# A helical minibinder against a Roadblock/LAMTOR2 domain

The starting design was a 78-residue minibinder that laid its second and third helices against the target, a Roadblock/LAMTOR2 domain-containing protein from a Chloroflexota bacterium. All structures and binding outcomes here were computed predictions, not laboratory measurements.

Target sequence: MTTRQAELQRVLQSLSDEITRAEWVALVDQNGLMVSCVPPEPLIESDRVAAMAAAAAQTAERVLAELEGGALRFAAITGSRRQHLTVFLSRERLLAIGLPPEVEAQSIVPSLQRWVPELIQVLKRRYVNE

Starting design: FEEFVKELLEEQERLLKEAIKEGYSFEEALKKHYPIRAKAAKEFGKKFKGDDDYEEKLDVVSKVLTEFKELLEKVLNN

Backbone model:
Amino acid sequence: MTTRQAELQRVLQSLSDEITRAEWVALVDQNGLMVSCVPPEPLIESDRVAAMAAAAAQTAERVLAELEGGALRFAAITGSRRQHLTVFLSRERLLAIGLPPEVEAQSIVPSLQRWVPELIQVLKRRYVNE
Amino acid sequence: FEEFVKELLEEQERLLKEAIKEGYSFEEALKKHYPIRAKAAKEFGKKFKGDDDYEEKLDVVSKVLTEFKELLEKVLNN
């Protein structure tokens, strides 16, 4: 029996395997609730990862609103020890990726183009409730 | 789970009453809502991860959080 969680984990893991040195790949909702994360227990606690992904998206959206920049698509926050990347999938779903600071954020775009459509299909799939 | 949602609703109601009484702007109310949302997200994940209906429960909690933010905007910006 295949669950949505099992399929989400599979797709997130595949994406993580393609991204050089990904520290986590997390699917988060707009309110900071963790939908799914690989690894399940990242180096930074998953609730902190999810909360900061939602906060970062909200801040980026506010910046774009003030600057008439339209809808958020992608945001990168690069610190001295980590990068936090946020990919806007929909009003309700964000993809958050943790990377070392030296990985160029744009380098992950081909992997996103390959796997985000698969992720969206899993999110739309209907379950048999068992 | 029902008790979890009830407690969240009660926390949010207390913030709404405080916001009206103290005259908070929408932005001030959102700042005070953030710790409520953060606590709810943390406790939800802790208590319900692994449940067969986790994602259904997640959607309920997220709707409660979103609807409250919309209520704050309507009440405090209008």

The interface centered on a target loop. Binder residues A41, F44, L58 and V61 surrounded its L33, while binder R37, S62, L65, T66 and K69 met its N31 through packing or hydrogen bonds. Binder Y54 hydrogen-bonded to the backbone of target M34. Among the charged contacts, binder E55 and D59 formed salt bridges with target R4 and R93 respectively, and binder K42 lay against target D47.

Each step made one change to the incumbent, the best design so far.

## Helix faces along the target loop and its flanks

Step 1 engineered E55A into the starting design and loosened predicted binding. On helix 3, the glutamate had lain along target R4, paired with its charge and hydrogen-bonded to target Q5. Alanine kept no steady contact, and binder L58 also lost touch with target D29. A methyl group was probably too short to reach this surface, and the change was dropped.

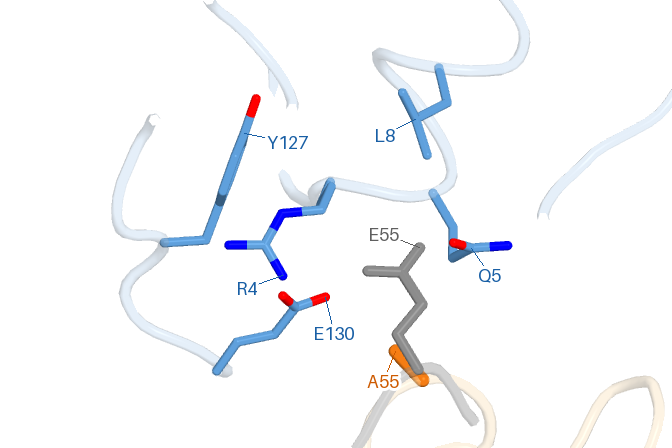
E55A beside target R4 and Q5, with the old side chain in gray, the new one in orange and target residues in blue. Throughout, dashed lines are the polar contacts of just the one model drawn; some don't hold up in repeat predictions, and the text doesn't count them.

Upon R37Q in step 2, the modelled complex formed about as readily. The helix 2 arginine had rested against target N31. Glutamine did likewise and added a hydrogen bond to that residue's backbone. A new hydrogen bond replaces bonds to water, which may explain the lack of gain. Like every tie, this left the incumbent in place.

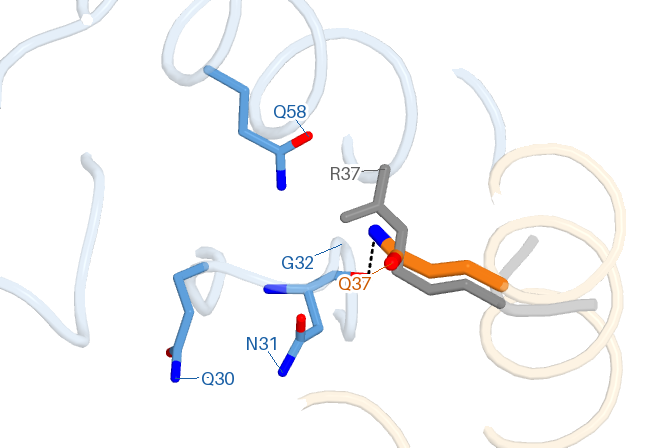
R37Q with target Q30, N31 and G32.

Step 3, T66S, amounted to a neutral change for predicted binding. Threonine and serine both offered a hydroxyl from helix 3, and both hydrogen-bonded to target N31. Threonine's extra methyl group apparently contributed little.

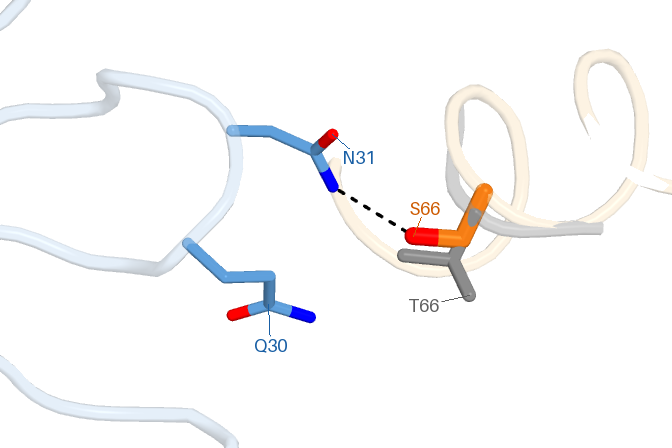
T66S with target Q30 and N31.

As a variant of the incumbent, E55Q in step 4 was predicted to be an equally effective binder. Glutamine gave up the salt bridge to target R4 but lay against both R4 and Q5, kept the hydrogen bond to Q5 and added one to the backbone of target V35. Elsewhere, binder K49 and D59 gained salt bridges to target E41 and R4 respectively, and binder R37 bonded to the backbone of target N31. Against that, binder L58 left target D29, and binder S62 lost a hydrogen bond to target N31. The charge at position 55 seemed dispensable when a side chain of similar length remained.

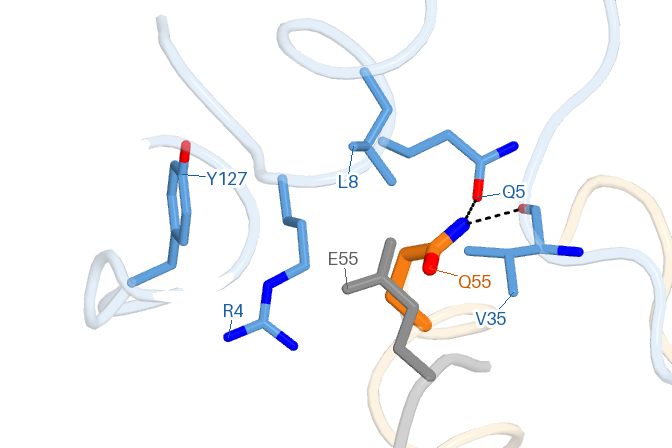
E55Q with target R4, Q5 and V35.

As a result of L58V in step 5, computed affinity decreased. From helix 3, leucine had spanned target D29, L33 and V35, whereas valine reached only L33. The salt bridge between binder E55 and target R4 disappeared too. Being hydrophobic was evidently insufficient here without leucine's reach, and L58 stayed.

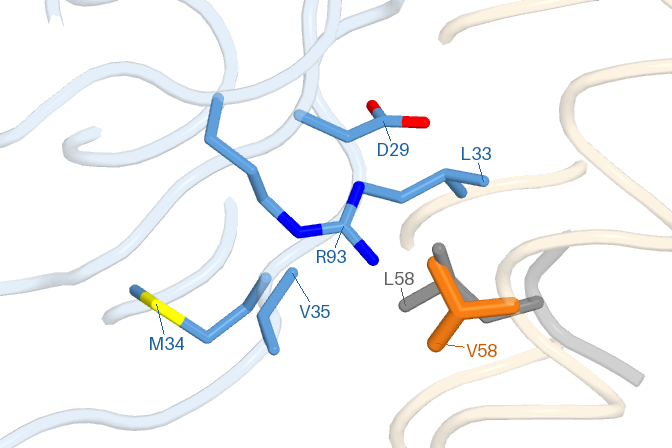
L58V with target D29, L33 and V35.

## Along helix 2

Introduced in step 6, K42Y weakened modelled binding. Tyrosine sat against target D47, as lysine had, and added a hydrogen bond to target E45, so the contacts alone did not explain the loss. Removing a positive charge beside these acidic residues was one plausible cause. The lysine was kept.

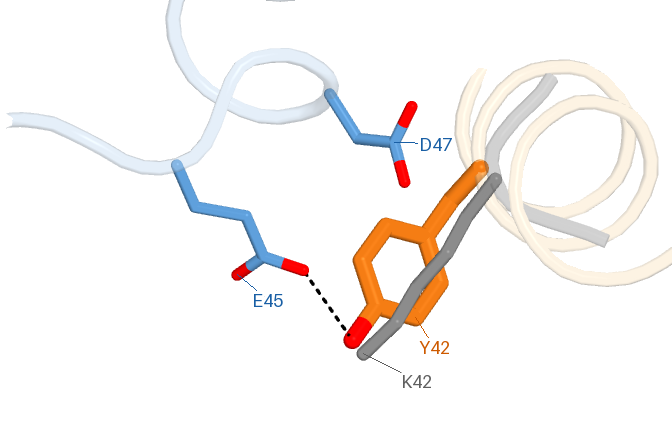
K42Y with target E45 and D47.

With G45H in step 7, the complex was predicted to form more readily. Glycine had made no lasting contact, while histidine reached target M34, next to the already surrounded L33. The gain probably came from covering more of the loop, though replacing a flexible glycine may also have steadied helix 2. The G45H design became the incumbent.

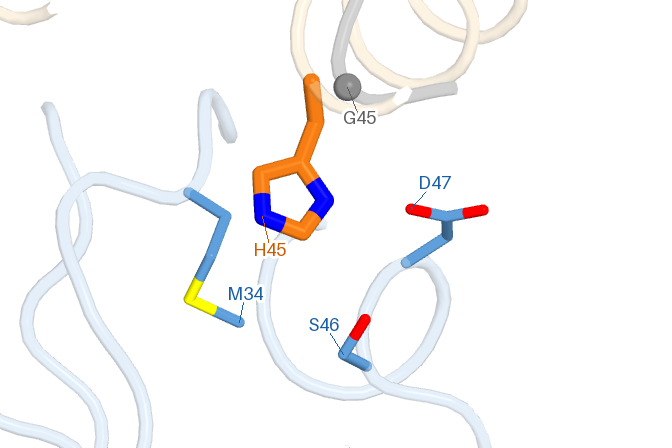
G45H with target M34, S46 and D47.

Step 8, Y34F, was best read as neutral for predicted binding. The binder's tyrosine had only grazed target A51 and M52. Phenylalanine, lacking the hydroxyl, settled against M52. An aromatic ring suits methionine, but this contact seemed too modest to matter, and the tyrosine stayed.

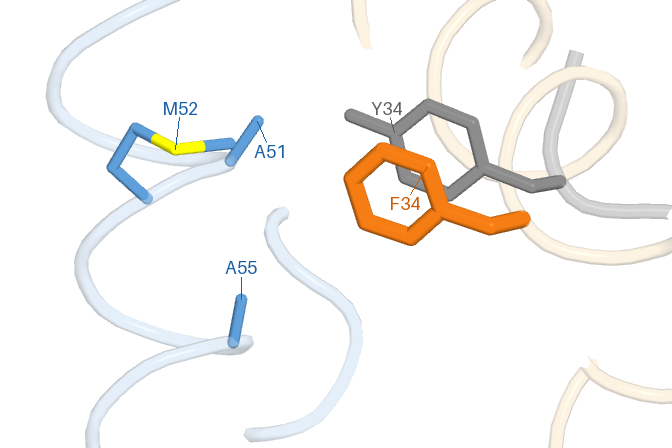
Y34F with target A51 and M52.

## The start of helix 3 and the loop before it

In step 9, the E55L variant of the incumbent was predicted to be a stronger binder. Glutamate had touched target R4 and Q5, with a salt bridge to the first and a hydrogen bond to the second. Leucine instead nestled against target R4 and V35, while neighboring binder E56 took up a salt bridge with R4.

Taken with alanine and glutamine, this suggested that position 55 needed bulk and preferred it nonpolar, to match the valine and the hydrocarbon stem of the arginine. The new E56 pairing may have helped as well. E55L was carried forward alongside G45H.

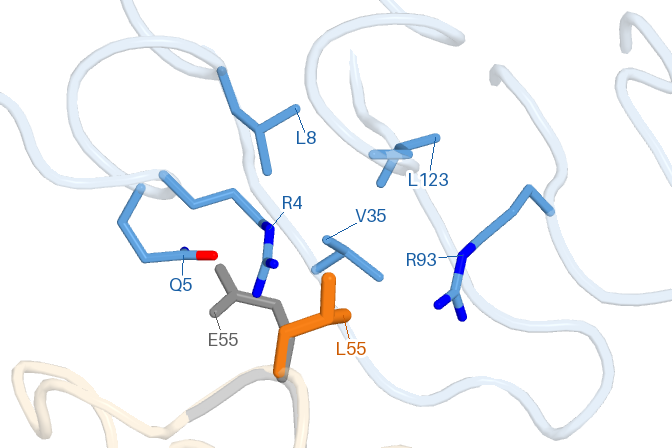
E55L with target R4, Q5 and V35.

After G50E in step 10, computed affinity held. This loop glycine had no steady partner. Glutamate hydrogen-bonded to the backbone of target M1, and binder D52 came against target T2. Chain ends are often mobile and exposed to water, so these contacts may have been worth little. The change was not adopted.

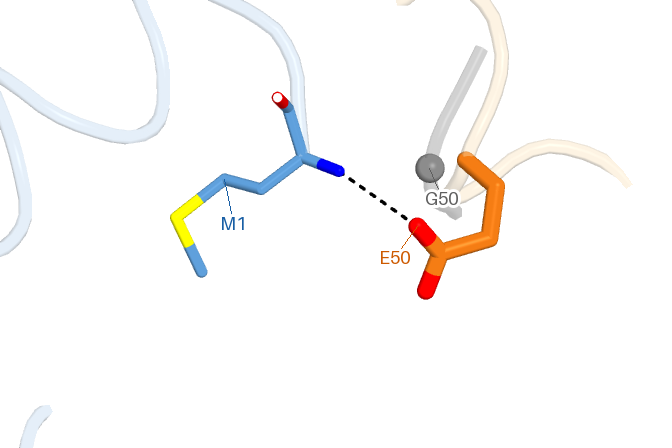
G50E with target M1.

Built into the incumbent in step 11, D59L loosened predicted binding. The helix 3 aspartate had formed a salt bridge with target R93, which leucine merely brushed. Binder Y54 also lost contact with target V35, although binder T66 gained a hydrogen bond to target Q30. Unlike position 55, one turn away, this site appeared to depend on its charge pairing, and D59 remained.

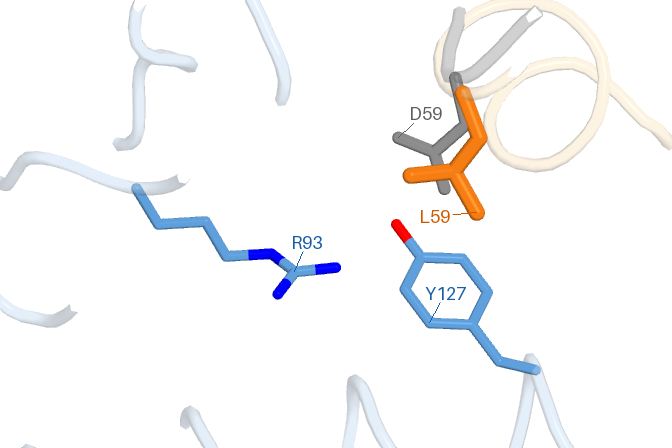
D59L with target R93 and Y127.

## The pocket around target L33

Upon V61Q in step 12, the modelled complex formed less readily. Glutamine still touched target L33 from helix 3, as valine had. On helix 2, however, binder A41 and F44 lost their contact with L33, and binder R37 no longer rested on target N31. A longer, polar side chain probably disturbed the nonpolar cluster shared by the two helices. Valine was retained.

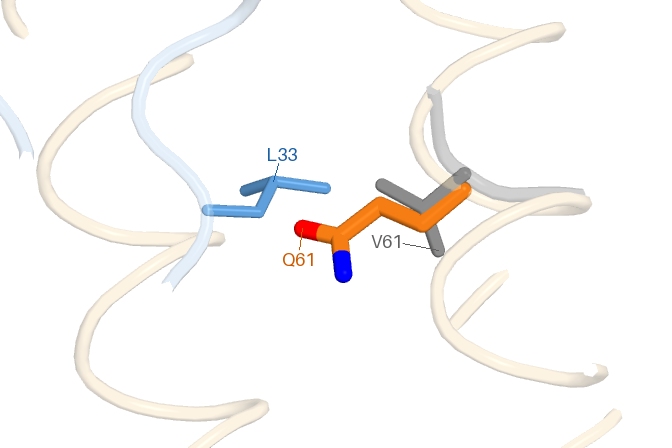
V61Q with target L33.

Step 13, A41I, counted as a neutral change for predicted binding. Isoleucine met target L33 just as alanine had, and binder H45 now touched it too. Binder R37 traded its packing against target N31 for hydrogen bonds, while binder K42 lost its hold on target D47, including a salt bridge present in the incumbent. The gains and losses may have cancelled, and alanine stayed.

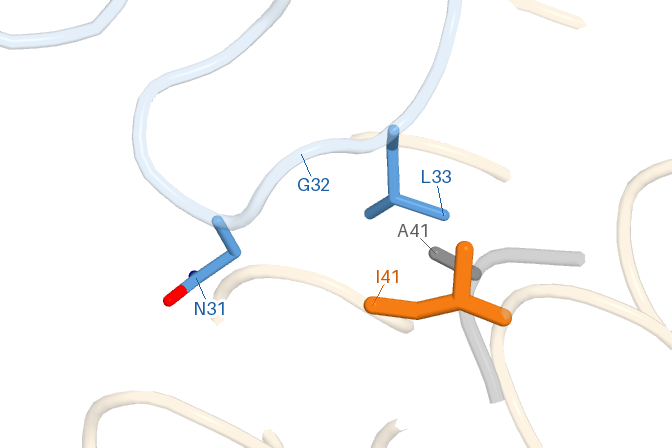
A41I with target N31, G32 and L33.

## The periphery

The K74E variant of step 14 was predicted to bind as well as the incumbent. Neither residue made steady contact with the target from this position late in helix 3, which likely explained why a charge reversal was tolerated.

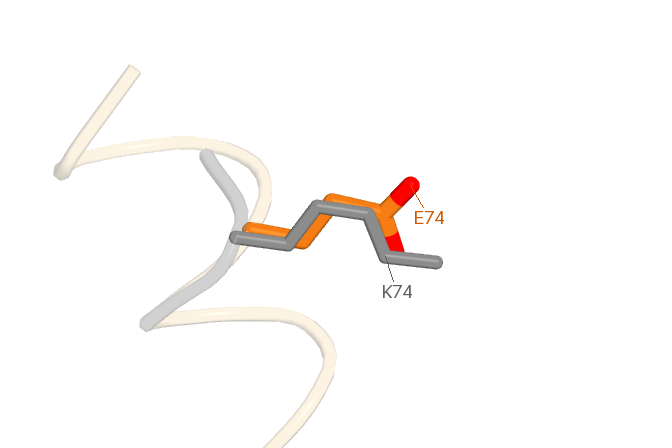
K74E, with no target residue near enough to be drawn.

Following E22K in step 15, expected affinity held. This helix 1 position had no stable target contact before or after. At the interface, target D47 exchanged its salt bridge with binder K42 for a hydrogen bond with binder H45, with no evident net effect.

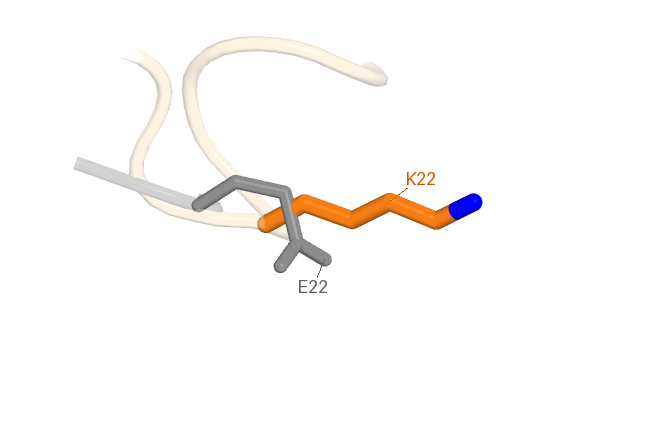
E22K, with no target residue close enough to show.

Placed in the incumbent in step 16, D52N preserved predicted binding. The loop aspartate had no regular partner, and asparagine only skimmed target N129, presumably too lightly to count. None of these peripheral changes was carried forward.

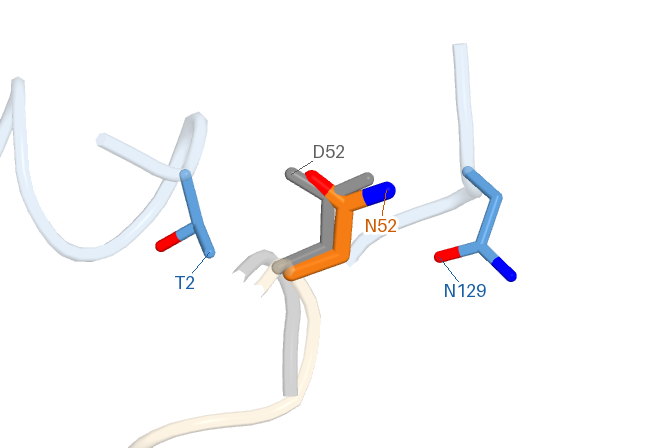
D52N with target T2 and N129.

## Where helix 2 meets target N31 and L33

With R37I in step 17, the computed complex formed about as readily. Isoleucine leaned on target N31 as arginine had, and binder S62 gained a hydrogen bond to target Q30. Charged, polar and nonpolar residues had now performed alike at position 37, suggesting that the contact was not chemically selective. Arginine remained.

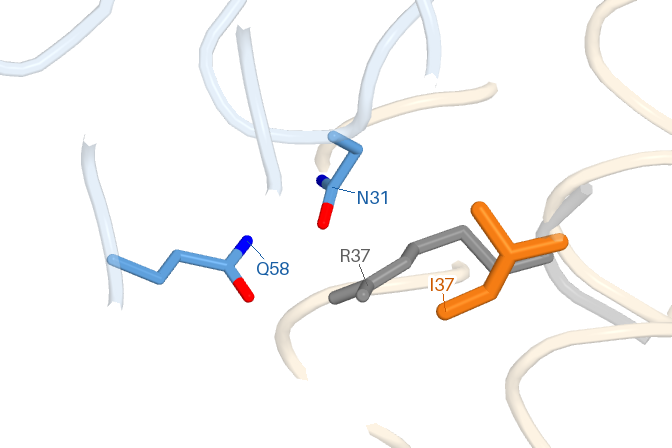
R37I with target N31 and Q58.

Step 18, F44V, came out as neutral for predicted binding. Valine maintained phenylalanine's contact with target L33. Binder R37 gained a hydrogen bond to the backbone of target N31, while binder K42 lost its salt bridge to target D47. This side of the pocket did not seem to require an aromatic ring, and the incumbent stood.

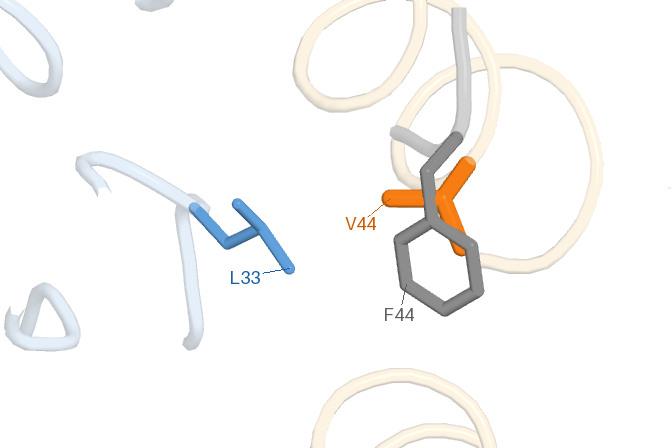
F44V with target L33.

## The whole interface

The best design overall was G45H+E55L. It was predicted to bind better than the starting design, and its interface was modelled with confidence.

Final sequence: FEEFVKELLEEQERLLKEAIKEGYSFEEALKKHYPIRAKAAKEFHKKFKGDDDYLEKLDVVSKVLTEFKELLEKVLNN

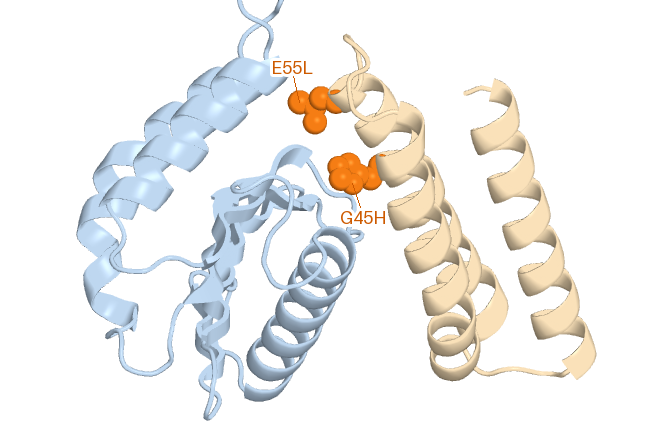
The final complex, with the target in pale blue, the binder in pale orange and the changed side chains, H45 and L55, as orange spheres.

The predictions favored a nonpolar cradle for target L33, with leucine's reach at binder position 58 and a compact hydrophobic residue at 61. They rewarded extending that surface, with histidine at 45 against target M34 and leucine at 55 against target R4 and V35. They also favored complementary charges on the flanks: an acid at binder 59 for target R93, and probably a base at binder 42 near target D47. Binder Y54, S62 and T66 supplied hydrogen bonds to the target loop, but only position 66 was varied, and serine served there too.

The models tolerated the substitutions tried at binder positions 34, 37, 41 and 44, and showed no gain from changes at the periphery. What they disfavored was shortening the side chain at 55 or 58, putting polar glutamine at 61, and trading the charges at 42 and 59 for tyrosine and leucine.